The target is the ribosome-associated translation inhibitor RaiA from a Paracoccaceae bacterium. Its binding site takes in the edge and face of a β-sheet and a neighbouring helix.

Target sequence: MNITISGDNLNLGNHLNFYTQKKISDIFAKYSCNPVFCKITFAKNQNRFDCYISSYLDASVGFQSKYSDRDIYASLKICMSRFEKQIRRFKRKIKVH

Starting minibinder, 73 residues: NSITAEFDVDEDGLGYELTVIGEGLSESQREQLEAAFQAFVDDMEANPNLSKAEQIAKFEEFKRILEAIEASQ

The binder's second strand pairs with the target's sheet edge, while its first helix lies across the sheet face. All structures here are predicted, and the binding outcomes are computed from them rather than measured. Each mutant is made from the running best, initially the starting design. Substitutions are always in the binder, and the residues named as contact partners always belong to the target.

## Mutant 1

Problem: Binder Leu18 pairs backbones with target Gln64, while Thr19 touches Phe63 and hydrogen-bonds to Gln86. Is L18F with T19N predicted to improve on the running best?

Solution: No, it is a step backward. No reliable binding arrangement emerges, so contacts cannot explain the loss.

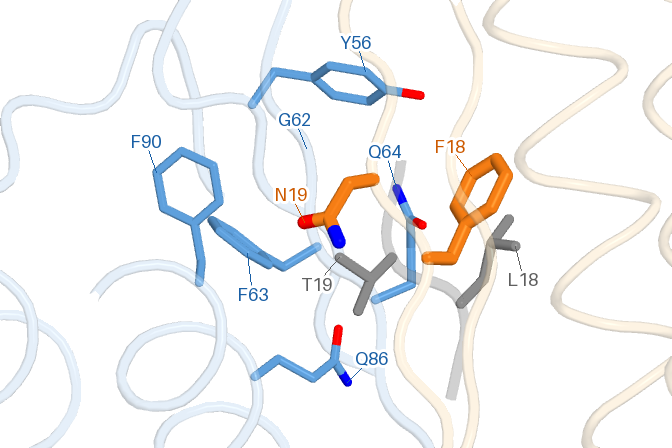
L18F and T19N near target Phe63, Gln64 and Gln86, with old side chains gray, new ones orange and target residues blue. These views use one predicted model apiece and draw its polar contacts as dashes; only those that persist from model to model count as bonds in the text.

## Mutant 2

Problem: Binder Glu17 forms salt bridges with target Arg82 and Arg89, Val20 pairs with Gly62, and Glu34 hydrogen-bonds to Tyr52, Ser54 and Tyr56. Should E17Y, V20T and E34W count as a predicted downgrade?

Solution: Yes, a downgrade. The binder's placement becomes uncertain. Removing two carboxylates with polar partners may be responsible.

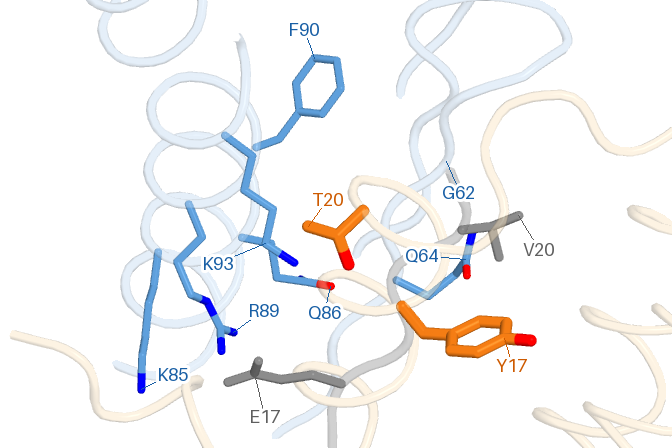
E17Y and V20T, overlaid on the earlier pose, near target Gly62, Gln86 and Arg89.

## Mutant 3

Problem: Binder Arg30 rests against target Tyr56 and Ala59, Gln38 hydrogen-bonds to Tyr52, and Glu45 forms a salt bridge with Lys66. How is predicted binding affected by R30L, Q38I and E45N?

Solution: Negatively. There is no dependable pose to inspect, though the loss of polar contacts along the helix is a plausible cause.

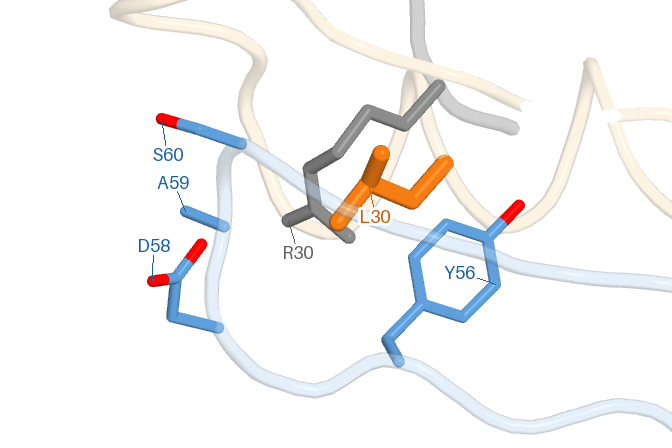
R30L beside target Tyr56 and Ala59.

## Mutant 4

Problem: Binder Glu17 bridges target Arg82 and Arg89, Leu18 lies against Gln64, and Glu45 attracts Lys66 but sits near the like-charged Asp50. Does predicted binding survive E17D, L18F and E45Q intact?

Solution: Yes, and it improves greatly, making this the running best. The binder shifts: Asp17 hydrogen-bonds to Ser65, Phe18 adds a backbone bond to Gln86, and Gln45 meets Tyr52 and bonds to Gln64. Binder Leu14 extends the strand pairing to Ser68. Relieving repulsion from Asp50 may allow this fit, although no substitution is tested alone.

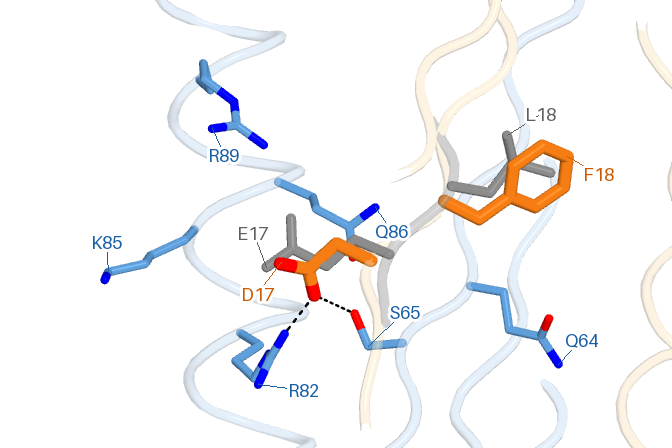
E17D and L18F near target Gln64, Ser65, Arg82 and Gln86.

## Mutant 5

Problem: Binder Tyr16 hydrogen-bonds to target Gln64 and lies against Lys66, and Phe18 also touches Gln64. Is Y16F with F18L a predicted improvement?

Solution: No, it is a large step backward. The pose moves, and Phe16 retains only its backbone pairing. Losing the tyrosine hydroxyl may help unseat the strand, but the smaller Leu18 could contribute.

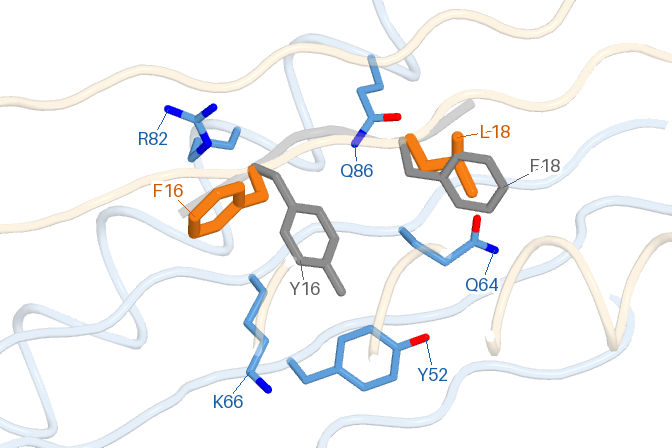
Y16F and F18L near target Gln64 and Lys66.

## Mutant 6

Problem: In the binder's loops, Leu14 contacts target Arg48 and Ser68, Leu25 grazes Ser60, and Asn49 hydrogen-bonds to Asn45. Do L14Q, L25G and N49L amount to a predicted downgrade?

Solution: No, essentially a lateral move, and they are not kept. Gln14 hydrogen-bonds to Arg48 and Ser68, perhaps offsetting the bond that Leu49 cannot make.

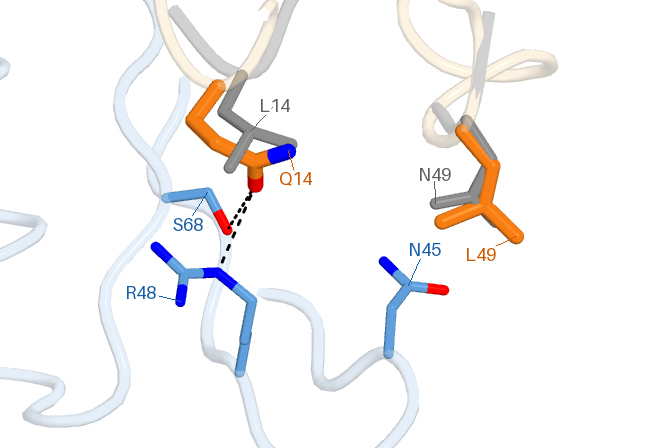
L14Q and N49L with target Asn45, Arg48 and Ser68.

## Mutant 7

Problem: Binder Asp8 has no stable partner, Tyr16 contacts target Gln64 and Lys66, and Val41 touches Ser54 and Gln64. How do D8Q, Y16H and V41S affect modelled binding?

Solution: They don't, really, so the running best stands. His16 preserves the hydrogen bond to Gln64, suggesting that another polar ring can serve here. Ser41 bonds to Gln64 through its backbone, and Gln8 only brushes Arg82.

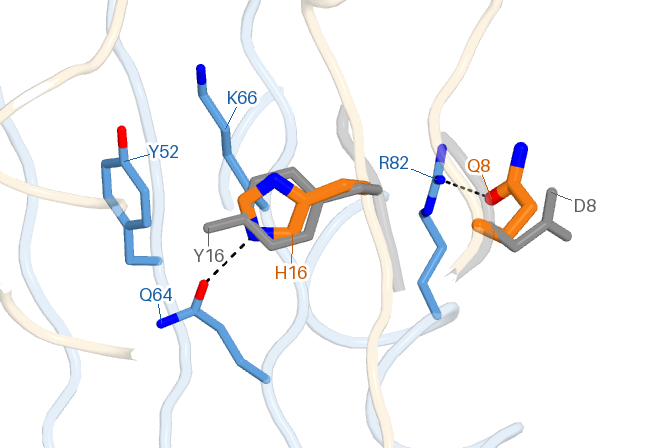
Y16H and D8Q near target Gln64, Lys66 and Arg82.

## Mutant 8

Problem: Binder Ile21 nestles against target Val61 and Phe90, Glu34 against Tyr56, and Val41 against Ser54 and Gln64. Does predicted binding come through I21P, E34K and V41A intact?

Solution: No, it weakens. Lys34 reaches target Phe37, but Pro21 has no lasting contact, and the shifted binder loses backbone pairing with Lys66 and Ser68. Proline lacks an amide hydrogen and probably distorts the strand.

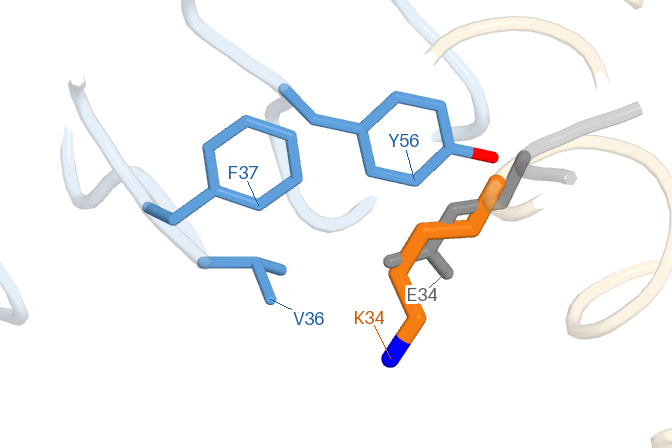
E34K beside target Val36, Phe37 and Tyr56.

## Mutant 9

Problem: Binder Gly22 and Pro48 make backbone hydrogen bonds to target Ser60 and Lys66, respectively. Is G22N with P48W expected to improve on the running best?

Solution: No, it is roughly equal and is set aside. Asn22 adds bonds to the backbone of Ala59 and Ser60, and Trp48 leans on Asn45 and Gln46. Packing lost elsewhere may cancel these gains.

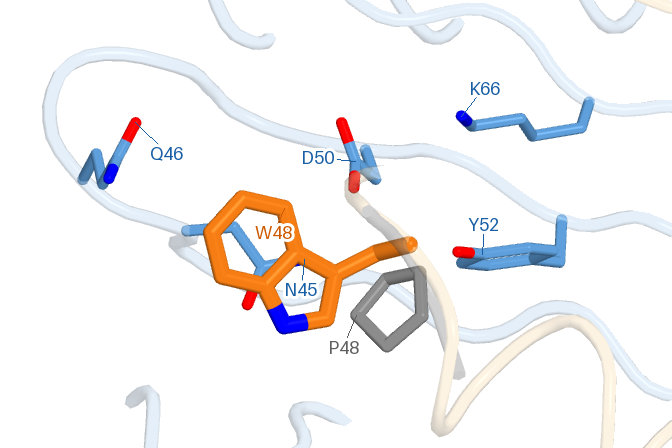
P48W near target Asn45, Gln46 and Lys66.

## Mutant 10

Problem: Binder Leu14 rests on target Arg48, Tyr16 hydrogen-bonds to Gln64, and Arg30 skims Tyr56 and Ser60. Should L14K, Y16L and R30Y be considered a predicted downgrade?

Solution: Yes, a downgrade. Lys14 touches Tyr67 and Tyr30 touches Ser60, but neither Leu16 nor binder Gln45 bonds to Gln64. Thinning that polar network may account for the decline.

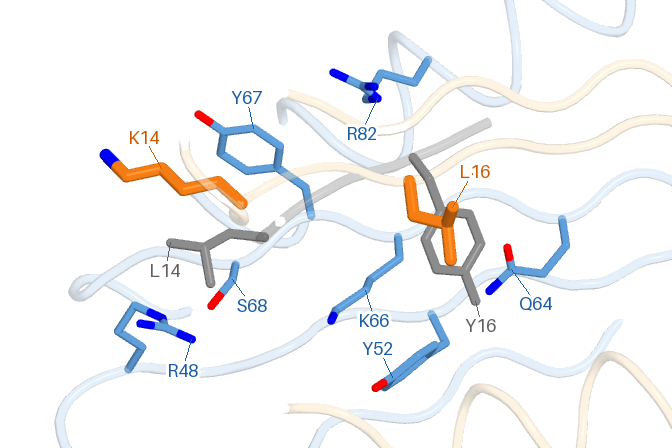
Y16L and L14K near target Arg48, Gln64, Lys66 and Tyr67.

## Mutant 11

Problem: Binder Phe18 lies against target Gln64, and Asn49 bonds to Asn45. Binder Phe37 sits among Ser55, Tyr56, Gly62, Phe63 and the target's own Phe37. How is predicted binding affected by F18D, F37W and N49Y?

Solution: Very negatively, with no trustworthy pose. Tryptophan may overfill its space, and aspartate is a poor strand former, but either explanation is conjecture.

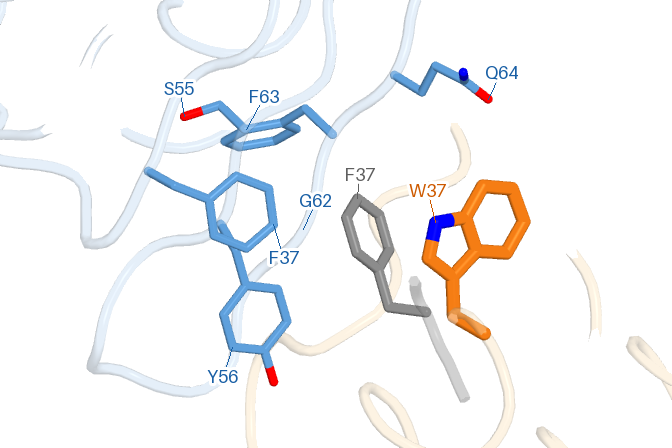
F37W, overlaid on the earlier pose, among target Phe37, Tyr56 and Phe63.

## Mutant 12

Problem: Binder Asp17 contacts target Ser65, Arg82 and Gln86, while binder Phe37 covers the patch around Tyr56. Does modelled binding survive D17Q and F37M intact?

Solution: Yes, intact, though the running best is unchanged. Gln17 retains only Gln86 and Met37 only Tyr56. A salt bridge from binder Glu6 to Arg89 may compensate.

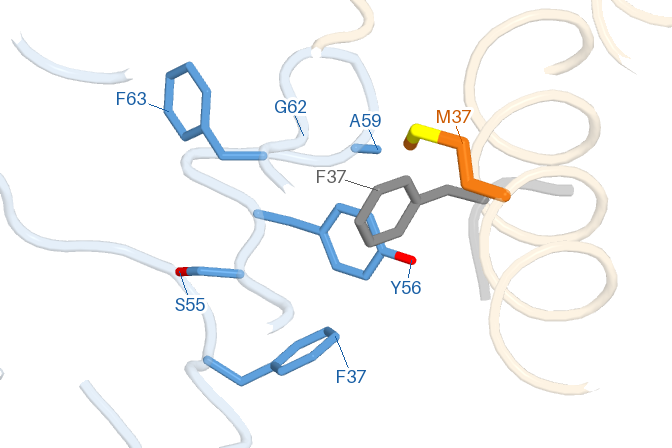
F37M among target Phe37, Tyr56 and Phe63.

## Mutant 13

Problem: Binder Thr19 touches target Phe63 and hydrogen-bonds to Gln86, while Ile21 meets Val61 and Phe90. Is T19N with I21L predicted to be an improvement?

Solution: Yes, an improvement, and it becomes the running best. Asn19 keeps the same partners, Leu21 keeps only Val61, and binder Glu6 gains a salt bridge to Arg89. That bridge may help, but it also appears in unimproved mutants, so the contacts leave the gain largely unexplained.

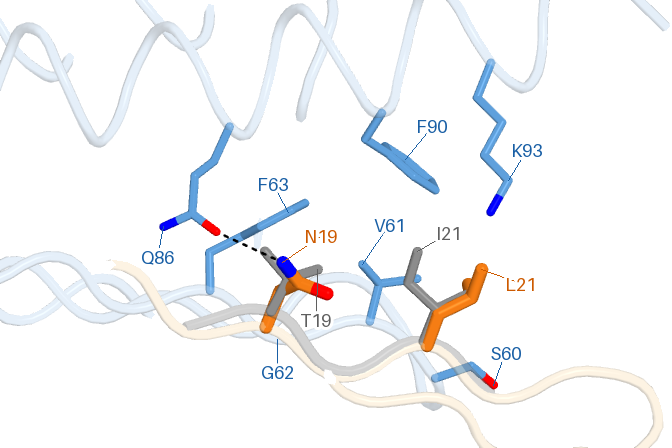
T19N and I21L near target Val61, Phe63, Gln86 and Phe90.

## Mutant 14

Problem: Binder Leu14 pairs with target Ser68, Val41 touches Gln64, and the Pro48 backbone bonds to Lys66. Are L14P, V41Y and P48L a predicted downgrade?

Solution: Yes, a steep one. In an altered pose, Tyr41 meets Lys66 and Tyr67, Leu48 loses contact, and binder positions 14 and 16 come unpaired. Proline's inability to donate a backbone hydrogen bond and tyrosine's bulk are both plausible causes.

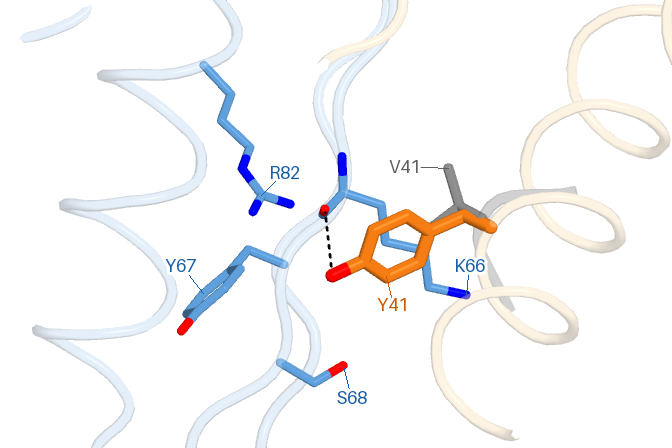
V41Y near target Lys66 and Tyr67, with the old binder overlaid on the new pose.

## Mutant 15

Problem: Binder Gly15 lightly contacts target Lys66, Tyr67 and Arg82, Asn19 meets Phe63 and Gln86, and Val20 pairs with Gly62. How do G15D, N19Y and V20L affect computed binding?

Solution: Very negatively. Asp15 forms salt bridges with Lys85 and Arg89, Tyr19 reaches Phe90 and Lys93, and Leu20 touches Tyr56. These attractions may draw the binder out of a better position, since it shifts and loses loop contacts with Arg48 and Arg82.

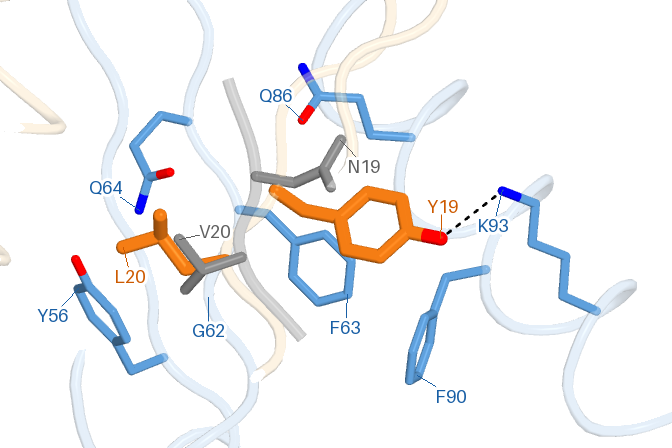
N19Y and V20L near target Tyr56, Phe63, Phe90 and Lys93.

## Mutant 16

Problem: Binder Asp17 hydrogen-bonds to target Ser65 and now forms a salt bridge with Arg82, while Glu34 contacts Tyr56. Does predicted binding survive D17E and E34M intact?

Solution: Yes, intact, but neither is carried forward. Glu17 finds a salt bridge with Lys85, and Met34 lies against target Phe37 and Tyr56. One charge pair apparently substitutes for another.

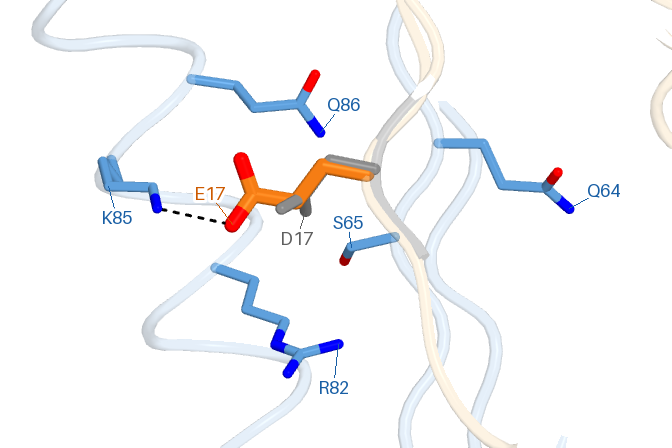
D17E near target Ser65, Arg82 and Lys85.

## Mutant 17

Problem: Binder Gln45 rests on target Tyr52 and hydrogen-bonds to Gln64, whereas Glu23 and Glu61 have no consistent partners. Are E23T, Q45T and E61A a predicted improvement?

Solution: No, a large step backward. Thr45 merely grazes Asn45 and Asp50, and Thr23 grazes Ser60. Threonine is probably too short to reach glutamine's partners, although removing two negative charges could also matter against this basic site.

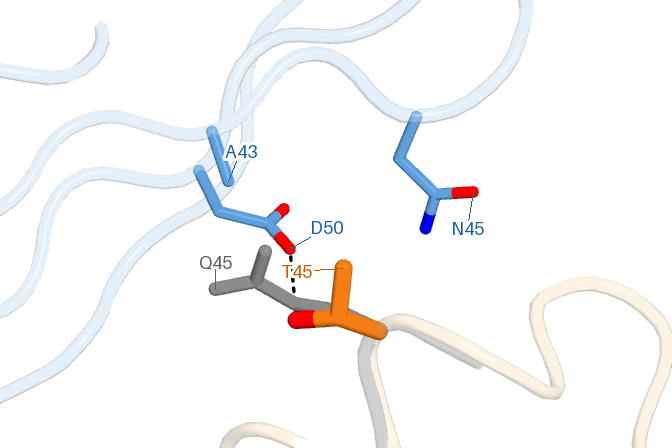
Q45T near target Asn45 and Asp50, with the old binder overlaid on the new pose.

## Mutant 18

Problem: Binder Asp17 engages target Ser65, Arg82 and Gln86, and Asn49 bonds to Asn45. Should D17L with N49D count as a predicted downgrade?

Solution: Yes, a severe one, and the binder cannot be placed with confidence. Leucine likely suits these polar partners poorly, though the new charge at binder position 49 may share the blame.

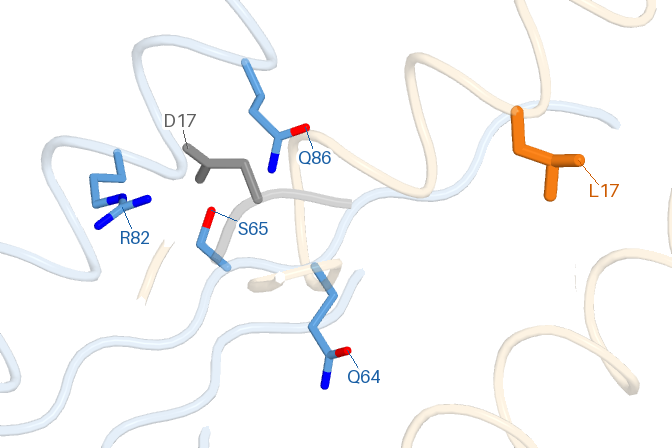
D17L, overlaid on the earlier pose, near target Ser65, Arg82 and Gln86.

## Mutant 19

Problem: Binder Leu14 touches target Arg48, Tyr16 touches Gln64 and Lys66, and Phe18 touches Gln64. How is predicted binding affected by L14N, Y16T and F18L?

Solution: It isn't, really, and the running best stays. All three positions keep their backbone pairing, and Asn14 hydrogen-bonds to Arg48. The aromatic rings seem dispensable here, which suggests that F18L alone does not explain mutant 5.

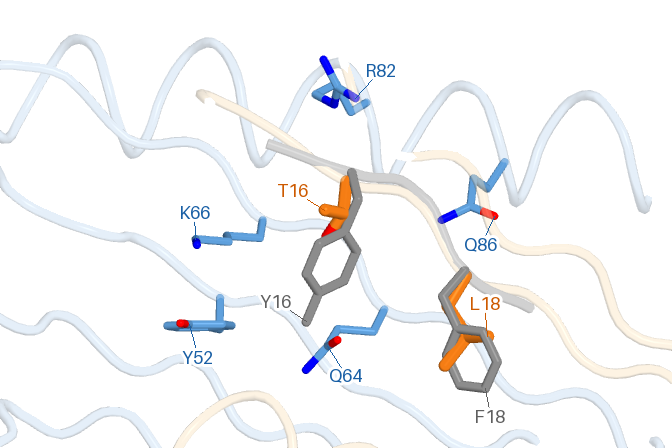
Y16T and F18L near target Gln64, Lys66 and Gln86.

## What the target wants

The best design overall is mutant 13, which carries E17D, L18F, T19N, I21L and E45Q. Its interface is confidently modelled, and it is predicted to bind far better than the starting design.

Final sequence: NSITAEFDVDEDGLGYDFNVLGEGLSESQREQLEAAFQAFVDDMQANPNLSKAEQIAKFEEFKRILEAIEASQ

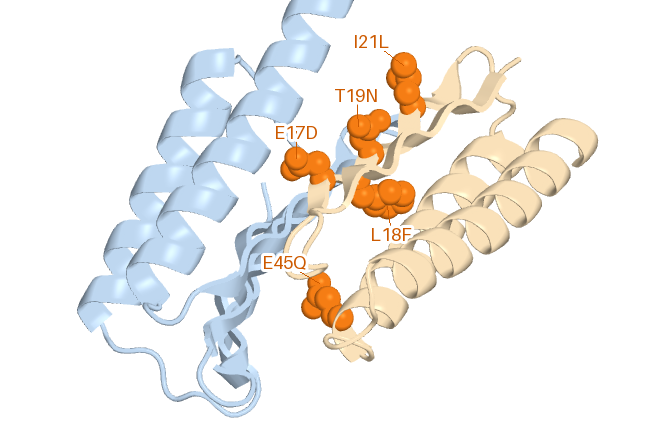
The final complex, with the target pale blue, the binder pale orange and side chains that differ from the start as orange spheres.

The predictions favor a binder strand whose positions 14, 16, 18, 20 and 22 pair backbones with target Ser68, Lys66, Gln64, Gly62 and Ser60. Side-chain preferences are less certain because every mutant combines substitutions. Binder position 16 does best with a side chain that can hydrogen-bond (tyrosine, histidine or threonine), and 17 with an acidic or polar one facing the target's basic helix. Phenylalanine or leucine serves at 18, a compact polar residue at 19, valine at 20 and an aliphatic residue at 21.

On the binder's helix, the predictions favor phenylalanine or methionine at 37 against target Tyr56, a modest side chain such as valine or serine at 41, and glutamine at 45, which reaches target Tyr52 and Gln64 without repelling Asp50. They disfavor proline in the pairing segment, hydrophobic residues at 17, aspartate at 18, extra bulk at 19, 37 or 41, and a shorter side chain at 45.